# An antibody Fv against a GIY-YIG nuclease family protein

The surface this antibody covers runs along an alanine-rich helix, over a hydrophobic loop, and into a stretch of polar side chains. It belongs to a GIY-YIG nuclease family protein from Bacteroidota. Every structure here is computed, and every gain, loss or tie is an estimate rather than a measurement.

Target sequence: MEHYYVYIIQSEVDGSFYKGFTTDYLKRLAAHNAGLFTYTSRKIPWKLVYVEELPSTKEALQKEWM

Starting antibody: VH: QVHLVQSGAEVKKPGASVKVSCKASGYTFTDYAIHWVRQAPGQRLEWMGWIDPGYGNTRYSQKFQDRVTITRDTSASTAYMELSSLRSEDTAVYYCALVIVDDYLILVVIWGQGTMVTVSS VL: DIVMTQSPDSLAVSLGERATINCKSSQNLSYSSGSPPIVAWYQQKPGQPPKLLFYWTSDRASGVPDRFSGSGSGTDFTLTISSLQAEDVAVYYCHQSGANSNTFGGGTKVEIK

Modelled complex:
């Protein structure tokens, strides 16, 4: 079974936050820091500050909107 | 479908600059970073830098940061790499590459055809 | 910068035999340096741009045959071709990318014996 997570990362440049959804939050963080996502590329590096496992893909999408 | 088409081969003298273009098509240009990678004949691949074409921010290899400038023109869906103060050891094929990552963290890398830059007296 | 050191520089293998390519990083690429970098492998044939084979150390790129496998952790990474085919003659590069560095290995040329 695939597990889904909400995660929050914080920029070490200016302390701003980004909230996202993923099946693998460690790989997602590495991709942010490698500059693969344009919306976080200006404020690399990022650190993981929160993760929560969610019971389904539908709930993960709904929680991401929050 | 997704294509990166680079400008043609160039011959330059030492001390000159070269500007290579990379025209992207088949996707939304501002969605993904464009990387520049070079390869001298018989040598390893060398990463030079990337640009986020939406915001225009860049990251450069420490080796090249004093001589390389990566830019883009969003209306032309084109990225550019300019290398200044050319030396003979800058003779290489220069590639642009597009790195696509999806929500499942599947990576796809699309390469331009390469641009040969020859630096000779 | 993180140095990626490949061995061997060249490798001659009979058709159908196993080819093993090693890559060693100058730094531990696991949790010890914050966000771990992305480890990848590329295949390059003469006159062509590189082709991605693996990323995230062991994740197979689309269209890469099952005879290829990627593995490793920490400082030691391996690309294996379990049964070499004629079309596998190429130079293979390991690669890492992260917040502060982006480097390729020196390459390993694979030939048929």
């Amino acid at each position: 079974m695939e597990h889904y997570y909400v995660y929050i990362i914080q920029s070490e440049v200016d302390g701003s936050f980004y909230k996202g959804f993923t099946t693998d939050y460690l790989k997602r963080l590495a991709a942010h820091n490698a500059g693969l996502f344009t919306y976080t590329s200006r404020k690399i590096p990022w650190k993981l500050v929160y993760v929560e496992e969610l019971p389904s893909t539908k709930e993960a999408l709904q929680k991401e909107w929050m | 479908q997704v294509h990166l088409v680079q400008s043609g081969a160039e011959v330059k003298k030492p001390g000159a600059s070269v500007k290579v273009s990379c025209k992207a098509s088949g996707y939304t240009f501002t969605d993904y970073a464009i990387h520049w990678v070079r390869q001298a004949p018989g040598q390893r691949l060398e990463w030079m830098g990337w640009i986020d074409p939406g915001y225009g921010n860049t990251r450069y290899s420490q080796k090249f940061q004093d001589r390389v400038t990566i830019t883009r023109d969003t209306s032309a869906s084109t990225a550019y790499m300019e290398l200044s103060s050319l030396r003979s050891e800058d003779t290489a094929v220069y590639y642009c590459a597009l790195v696509i990552v999806d929500d499942y963290l599947i990576l796809v890398v699309i390469w331009g055809q390469g641009t040969m830059v020859t630096v000779s007296s | 910068d993180i140095v990626m050191t490949q061995s061997p520089d060249s490798l001659a293998v009979s058709l159908g035999e196993r080819a093993t390519i090693n890559c060693k990083s100058s730094q531990n690429l696991s949790y010890s340096s914050g966000s771990p970098p992305i480890v990848a492998w590329y295949q390059q044939k003469p006159g062509q741009p590189p082709k991605l084979l693996f990323y995230w150390t062991s994740d197979r790129a689309s269209g890469v045959p099952d005879r290829f496998s990627g593995s490793g952790s920490g400082t030691d990474f391996t690309l294996t071709i379990s049964s070499l085919q004629a079309e596998d003659v190429a130079v293979y590069y390991c690669h890492q990318s992260g917040a502060n560095s982006n480097t390729f290995g020196g390459g390993t040329k694979v030939e048929i014996k």

HC and LC mark the antibody's heavy and light chains, each numbered sequentially. Residues without either tag belong to the target.

## LC p.Ala99Thr

Does threonine suit this CDR-L3 position, where alanine rests against Asn33 and shares a backbone hydrogen bond with it?

The design ranks about the same, and the start remains the running best. The threonine touches Ile44 instead of Asn33, while HC Leu107 leaves Leu36. The changes may simply offset each other.

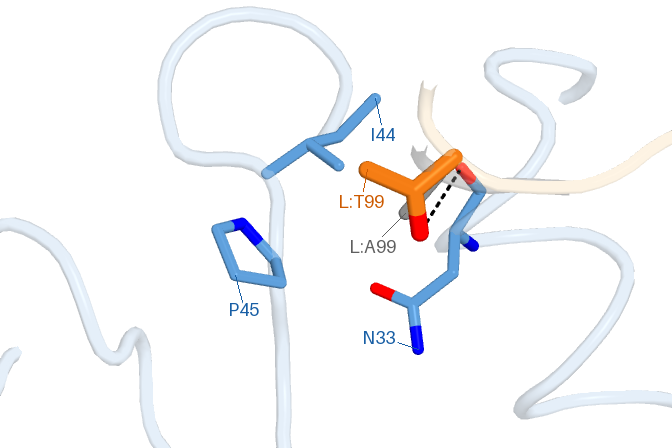
LC p.Ala99Thr near Asn33, Ile44 and Pro45, with the old side chain gray, the new one orange and target residues blue. Here and below, any dashes link polar atoms that lie close in one sampled model; the text follows the consensus of the predictions, so the two can differ.

## HC p.Val101Ile / LC p.Asn100Tyr

What comes of enlarging two residues? HC Val101 in CDR-H3 lies against Leu36 and Phe37, while LC Asn100 in CDR-L3 has no lasting contact.

This variant is predicted to bind more tightly, and both mutations enter the running best. The isoleucine keeps both hydrophobic partners and the tyrosine reaches Pro45, although HC Leu107 loses Leu36. Burying more nonpolar surface could explain the gain, but neither mutation can claim it alone.

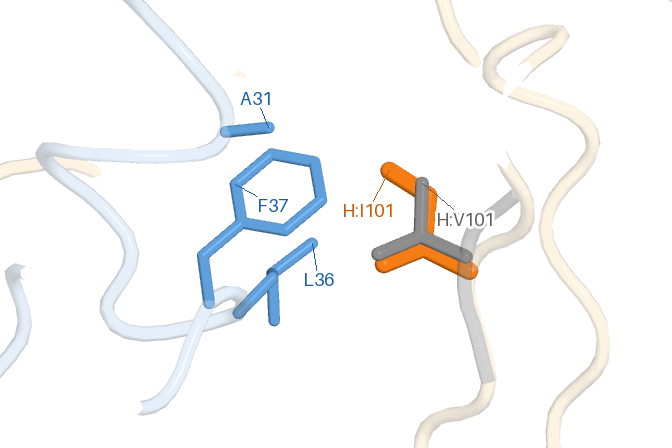
HC p.Val101Ile beside Ala31, Leu36 and Phe37.

## HC p.Tyr55Phe

HC Tyr55 in CDR-H2 leans on Arg42. Does its hydroxyl matter?

Computed binding holds level, so tyrosine stays. Phenylalanine meets Arg42 too, suggesting that the ring provides the contact.

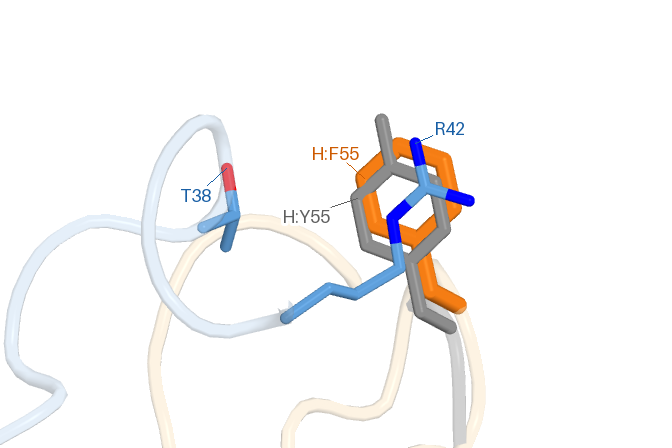
HC p.Tyr55Phe with Thr38 and Arg42.

## HC p.Asp52Tyr / LC p.Ile38Val

HC Asp52 in CDR-H2 touches Thr38 and hydrogen-bonds to Ser41, and LC Ile38 in CDR-L1 covers Ala30. What if the first grows and the second shrinks?

The pair ranks lower and is dropped. The tyrosine spreads from Gly35 to Ser41 and bonds to the backbone of Gly35, Leu36 and Phe37, while the valine touches Ala30 and Ala34. However, the position 52 hydrogen bond to Ser41 disappears, as does HC Trp50's contact with that serine. Disturbing Ser41 may outweigh the added contacts, though the valine could also contribute.

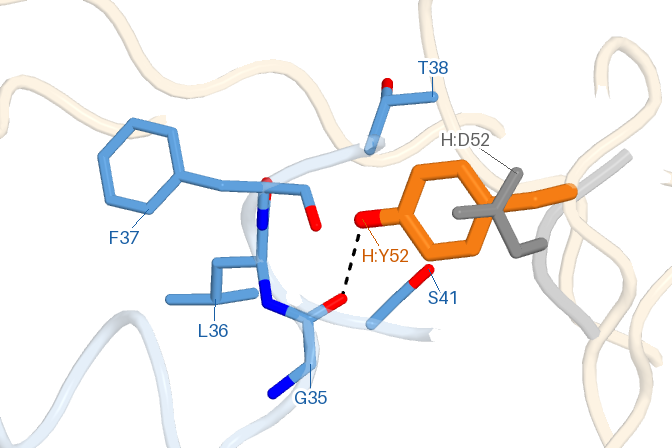
HC p.Asp52Tyr among Gly35, Leu36, Phe37, Thr38 and Ser41.

## LC p.Ser35Arg / LC p.Ser97Pro

How do arginine and proline fare in place of two serines? LC Ser35 in CDR-L1 touches Leu29 and hydrogen-bonds to Asn33, while LC Ser97 in CDR-L3 grazes Ala34.

By the model, this variant is far less likely to bind, and it is discarded. It yields no reliable pose from which to read contacts. Arginine might crowd the helix, or proline might distort CDR-L3.

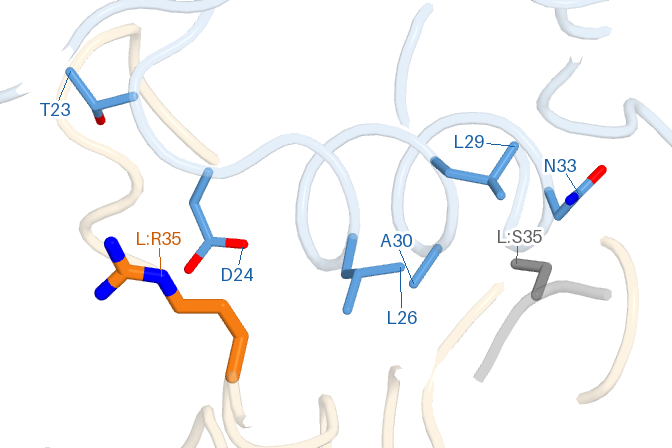
LC p.Ser35Arg, overlaid on the earlier design's pose, with Thr23, Asp24, Leu26, Leu29, Ala30 and Asn33.

## LC p.Gly98Pro

Can CDR-L3 take a rigid residue where glycine just brushes Asn33 and Ala34?

Computed binding goes down, so glycine stays. The proline settles against Ala34 and LC Pro36 gains Lys27, but LC Ser35 loses its hydrogen bond to Asn33. Constraining one loop seems to unsettle its neighbour.

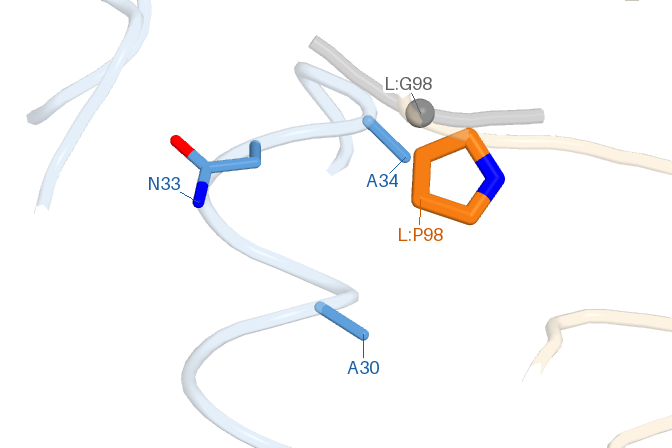
LC p.Gly98Pro facing Ala30, Asn33 and Ala34.

## HC p.Asp31Glu / LC p.Ser97Lys

HC Asp31 in CDR-H1 only skims Thr38, as LC Ser97 does Ala34. What do longer side chains do here?

The design ranks far lower, and neither mutation is kept. The glutamate's backbone bonds to Thr38, and the lysine touches Ala34 and Leu36 and bonds to Ala34's backbone. The pose shifts, bringing CDR-H3 onto Thr23 and Asp24, while HC Trp50 loses Gly35 and Ile44 and HC Asp52 loses its Ser41 bond. The lysine may act as a wedge, but its effect is not isolated.

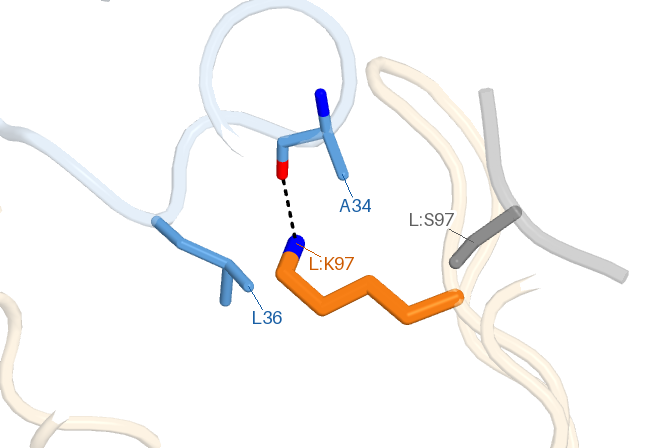
LC p.Ser97Lys next to Ala34 and Leu36.

## HC p.Asn57Lys

HC Asn57 in CDR-H2 hydrogen-bonds to both the side chain and backbone of Ser41 and rests on Arg42. Can lysine stand in?

The mutant is predicted to bind more weakly, and asparagine remains. Lysine keeps only the Arg42 contact, despite small gains elsewhere at Thr38 and Asp24. It probably cannot copy the short amide's bonding geometry, and it puts a positive charge beside an arginine.

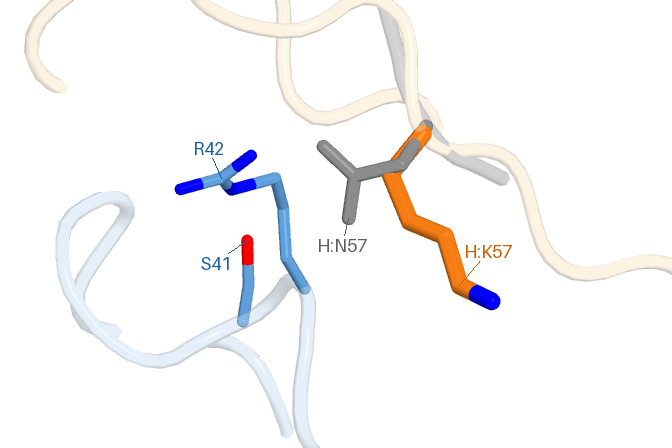
HC p.Asn57Lys with Ser41 and Arg42.

## HC p.Leu105Glu

HC Leu105 in CDR-H3 lies along Lys27 and Arg28. How does an acid fare beside these basic residues?

Binding goes down in the model, and leucine is retained. Yet the glutamate keeps both contacts, forms a salt bridge with Arg28 and hydrogen-bonds to Thr22. The contacts alone don't explain the loss. Perhaps stripping water from the charge costs more than the pairing returns.

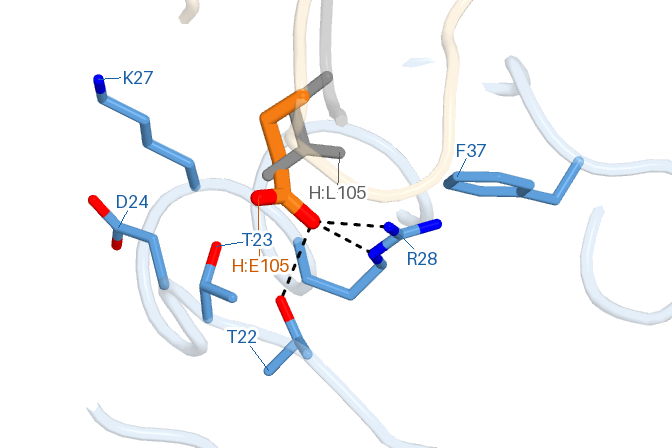
HC p.Leu105Glu amid Thr22, Thr23, Asp24, Lys27, Arg28 and Phe37.

## HC p.Arg59Gly / HC p.Ile101Leu

HC Arg59 in CDR-H2 lies against Ile44 and bonds to its backbone, while HC Ile101 covers Leu36 and Phe37. What happens when one side chain is removed and the other reshaped?

The design falls far down the ranking and is set aside. The model cannot place it on the target with confidence. Glycine cannot replace the arginine's side-chain contacts, a plausible cause, though this trial cannot separate the two mutations.

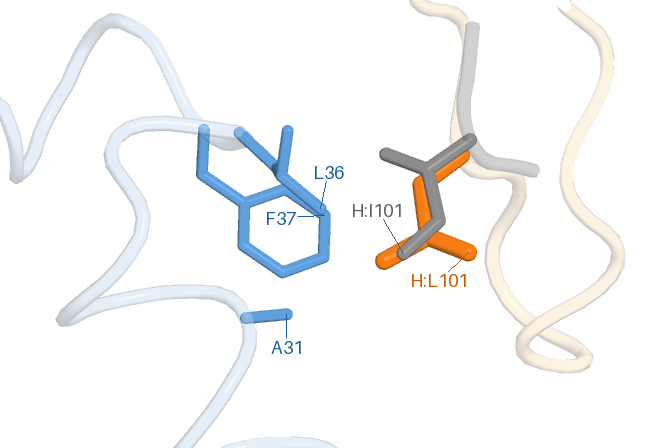
HC p.Ile101Leu with Ala31, Leu36 and Phe37.

## HC p.Leu105Lys / LC p.Ser35Thr

What about lysine for the leucine lining Lys27 and Arg28, with threonine for the serine that meets Leu29 and Asn33?

This pair is less likely to bind, by the model, and the running best stands. The lysine makes no stable contact, possibly repelled by the basic patch. The threonine merely grazes Leu26 and Ala30, with no bond to Asn33, and LC Trp56 loses Ala31. Either mutation could be responsible.

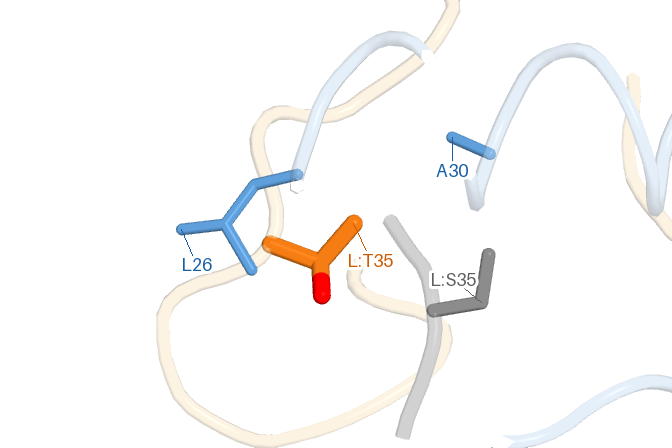
LC p.Ser35Thr near Leu26 and Ala30, with the old binder overlaid on the new pose.

## HC p.Thr30Ser / HC p.Asp31Asn

Both of these CDR-H1 residues sit at the edge of Thr38. Do conservative swaps register?

The ranking hardly moves, and neither is adopted. Both replacements still only brush Thr38, so they probably contribute little.

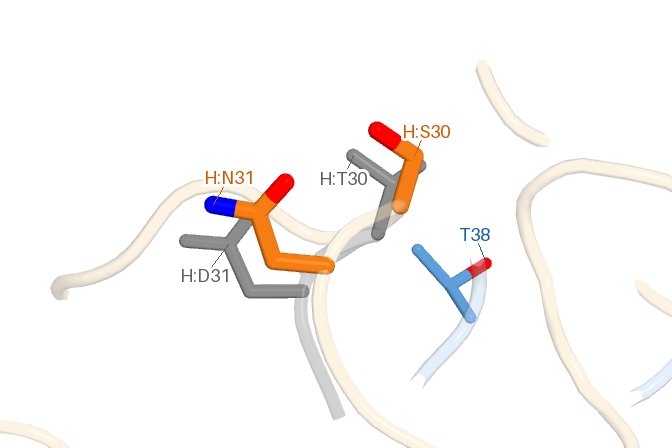
HC p.Thr30Ser / HC p.Asp31Asn beside Thr38.

## HC p.Ile101Leu

With HC Arg59 intact, can leucine take isoleucine's place against Leu36 and Phe37?

Predicted binding is weaker, so isoleucine stays. Leucine touches the same two residues, but LC Trp56 loses Ala31, suggesting that the branching pattern affects the fit nearby. The drop is smaller than with HC p.Arg59Gly added, which implies that the arginine matters too.

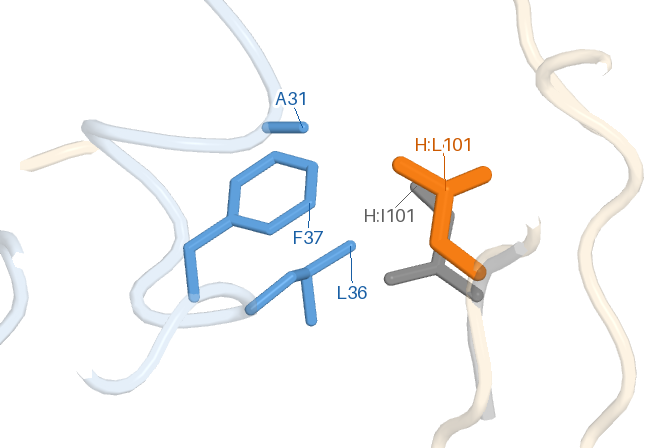
HC p.Ile101Leu against Ala31, Leu36 and Phe37.

## HC p.Asp52Asn

HC Asp52 touches Thr38 and bonds to Ser41. What does a neutral amide of the same size do?

Computed binding goes up, and the mutation joins the running best. Asparagine hydrogen-bonds to both Thr38 and Ser41, and the backbone of HC Asp31 gains a bond to Thr38. An amide both donates and accepts hydrogen bonds without burying a charge, which likely suits these hydroxyls. Unlike tyrosine, it preserves the Ser41 bond.

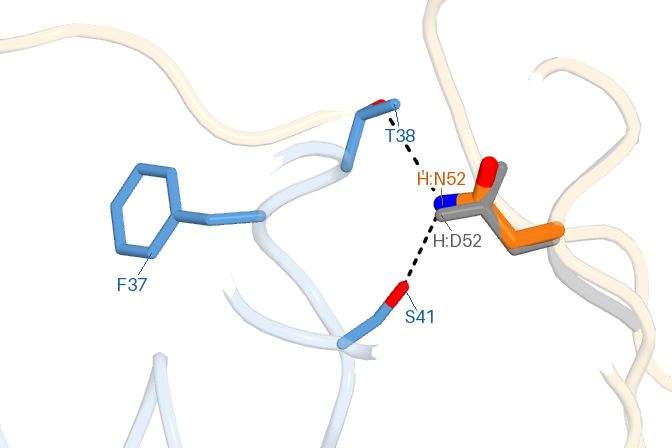
HC p.Asp52Asn with Phe37, Thr38 and Ser41.

## LC p.Ser33Pro

LC Ser33 in CDR-L1 makes no persistent target contact. Does stiffening the loop here change anything?

The model ranks it about level, and serine stays. The proline also stays clear of the target, which may explain the tie.

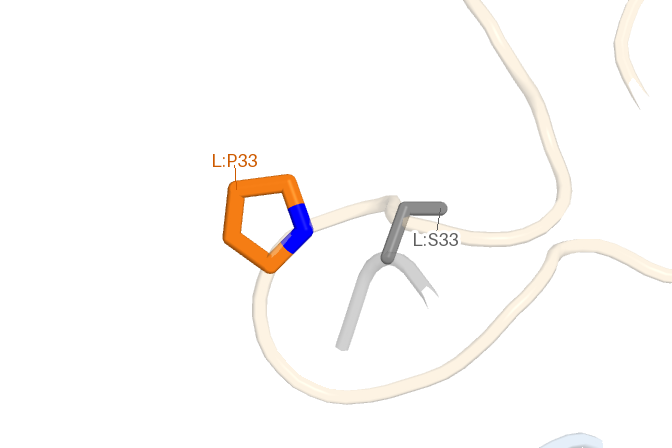
LC p.Ser33Pro, with the old binder overlaid on the new pose and no target residue close enough to draw.

## The resulting design

The overall best carries HC p.Asp52Asn / HC p.Val101Ile / LC p.Asn100Tyr. It ranks far higher than the start, with moderate confidence in its modelled interface. LC Tyr100's contact with Pro45 does not persist in this final model, so its role is uncertain.

Final antibody: VH: QVHLVQSGAEVKKPGASVKVSCKASGYTFTDYAIHWVRQAPGQRLEWMGWINPGYGNTRYSQKFQDRVTITRDTSASTAYMELSSLRSEDTAVYYCALVIIDDYLILVVIWGQGTMVTVSS VL: DIVMTQSPDSLAVSLGERATINCKSSQNLSYSSGSPPIVAWYQQKPGQPPKLLFYWTSDRASGVPDRFSGSGSGTDFTLTISSLQAEDVAVYYCHQSGAYSNTFGGGTKVEIK

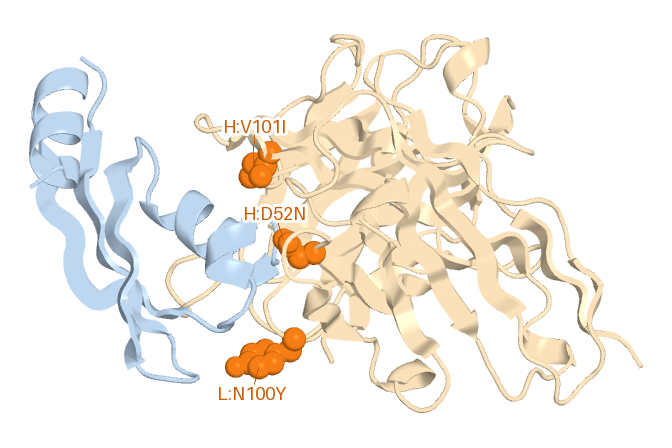
The whole final complex, with the target pale blue, the binder pale orange and side chains that differ from the start as orange spheres.

## What this target wants

The predictions favor compact, neutral amides at HC 52 and HC 57, bonding around Thr38 and Ser41. Alongside them, HC Trp50 and HC Arg59 hold Ile44, and an aromatic ring at HC 55 meets Arg42. Leu36 and Phe37 call for hydrophobic cover, with isoleucine preferred over leucine at HC 101.

Along the helix, the models favor leucine over a charged residue at HC 105, with LC Trp56 spanning Lys27, Ala30 and Ala31 and LC Asp59 pairing with Lys27. Small residues at LC 35, 97 and 98 appear to suit the close approach to Asn33 and Ala34, though only LC 98 is tested alone.

By these predictions, it is best to avoid bulk or proline at that close approach, the removal of HC Arg59, and new contacts that cost the hydrogen bonds to Ser41.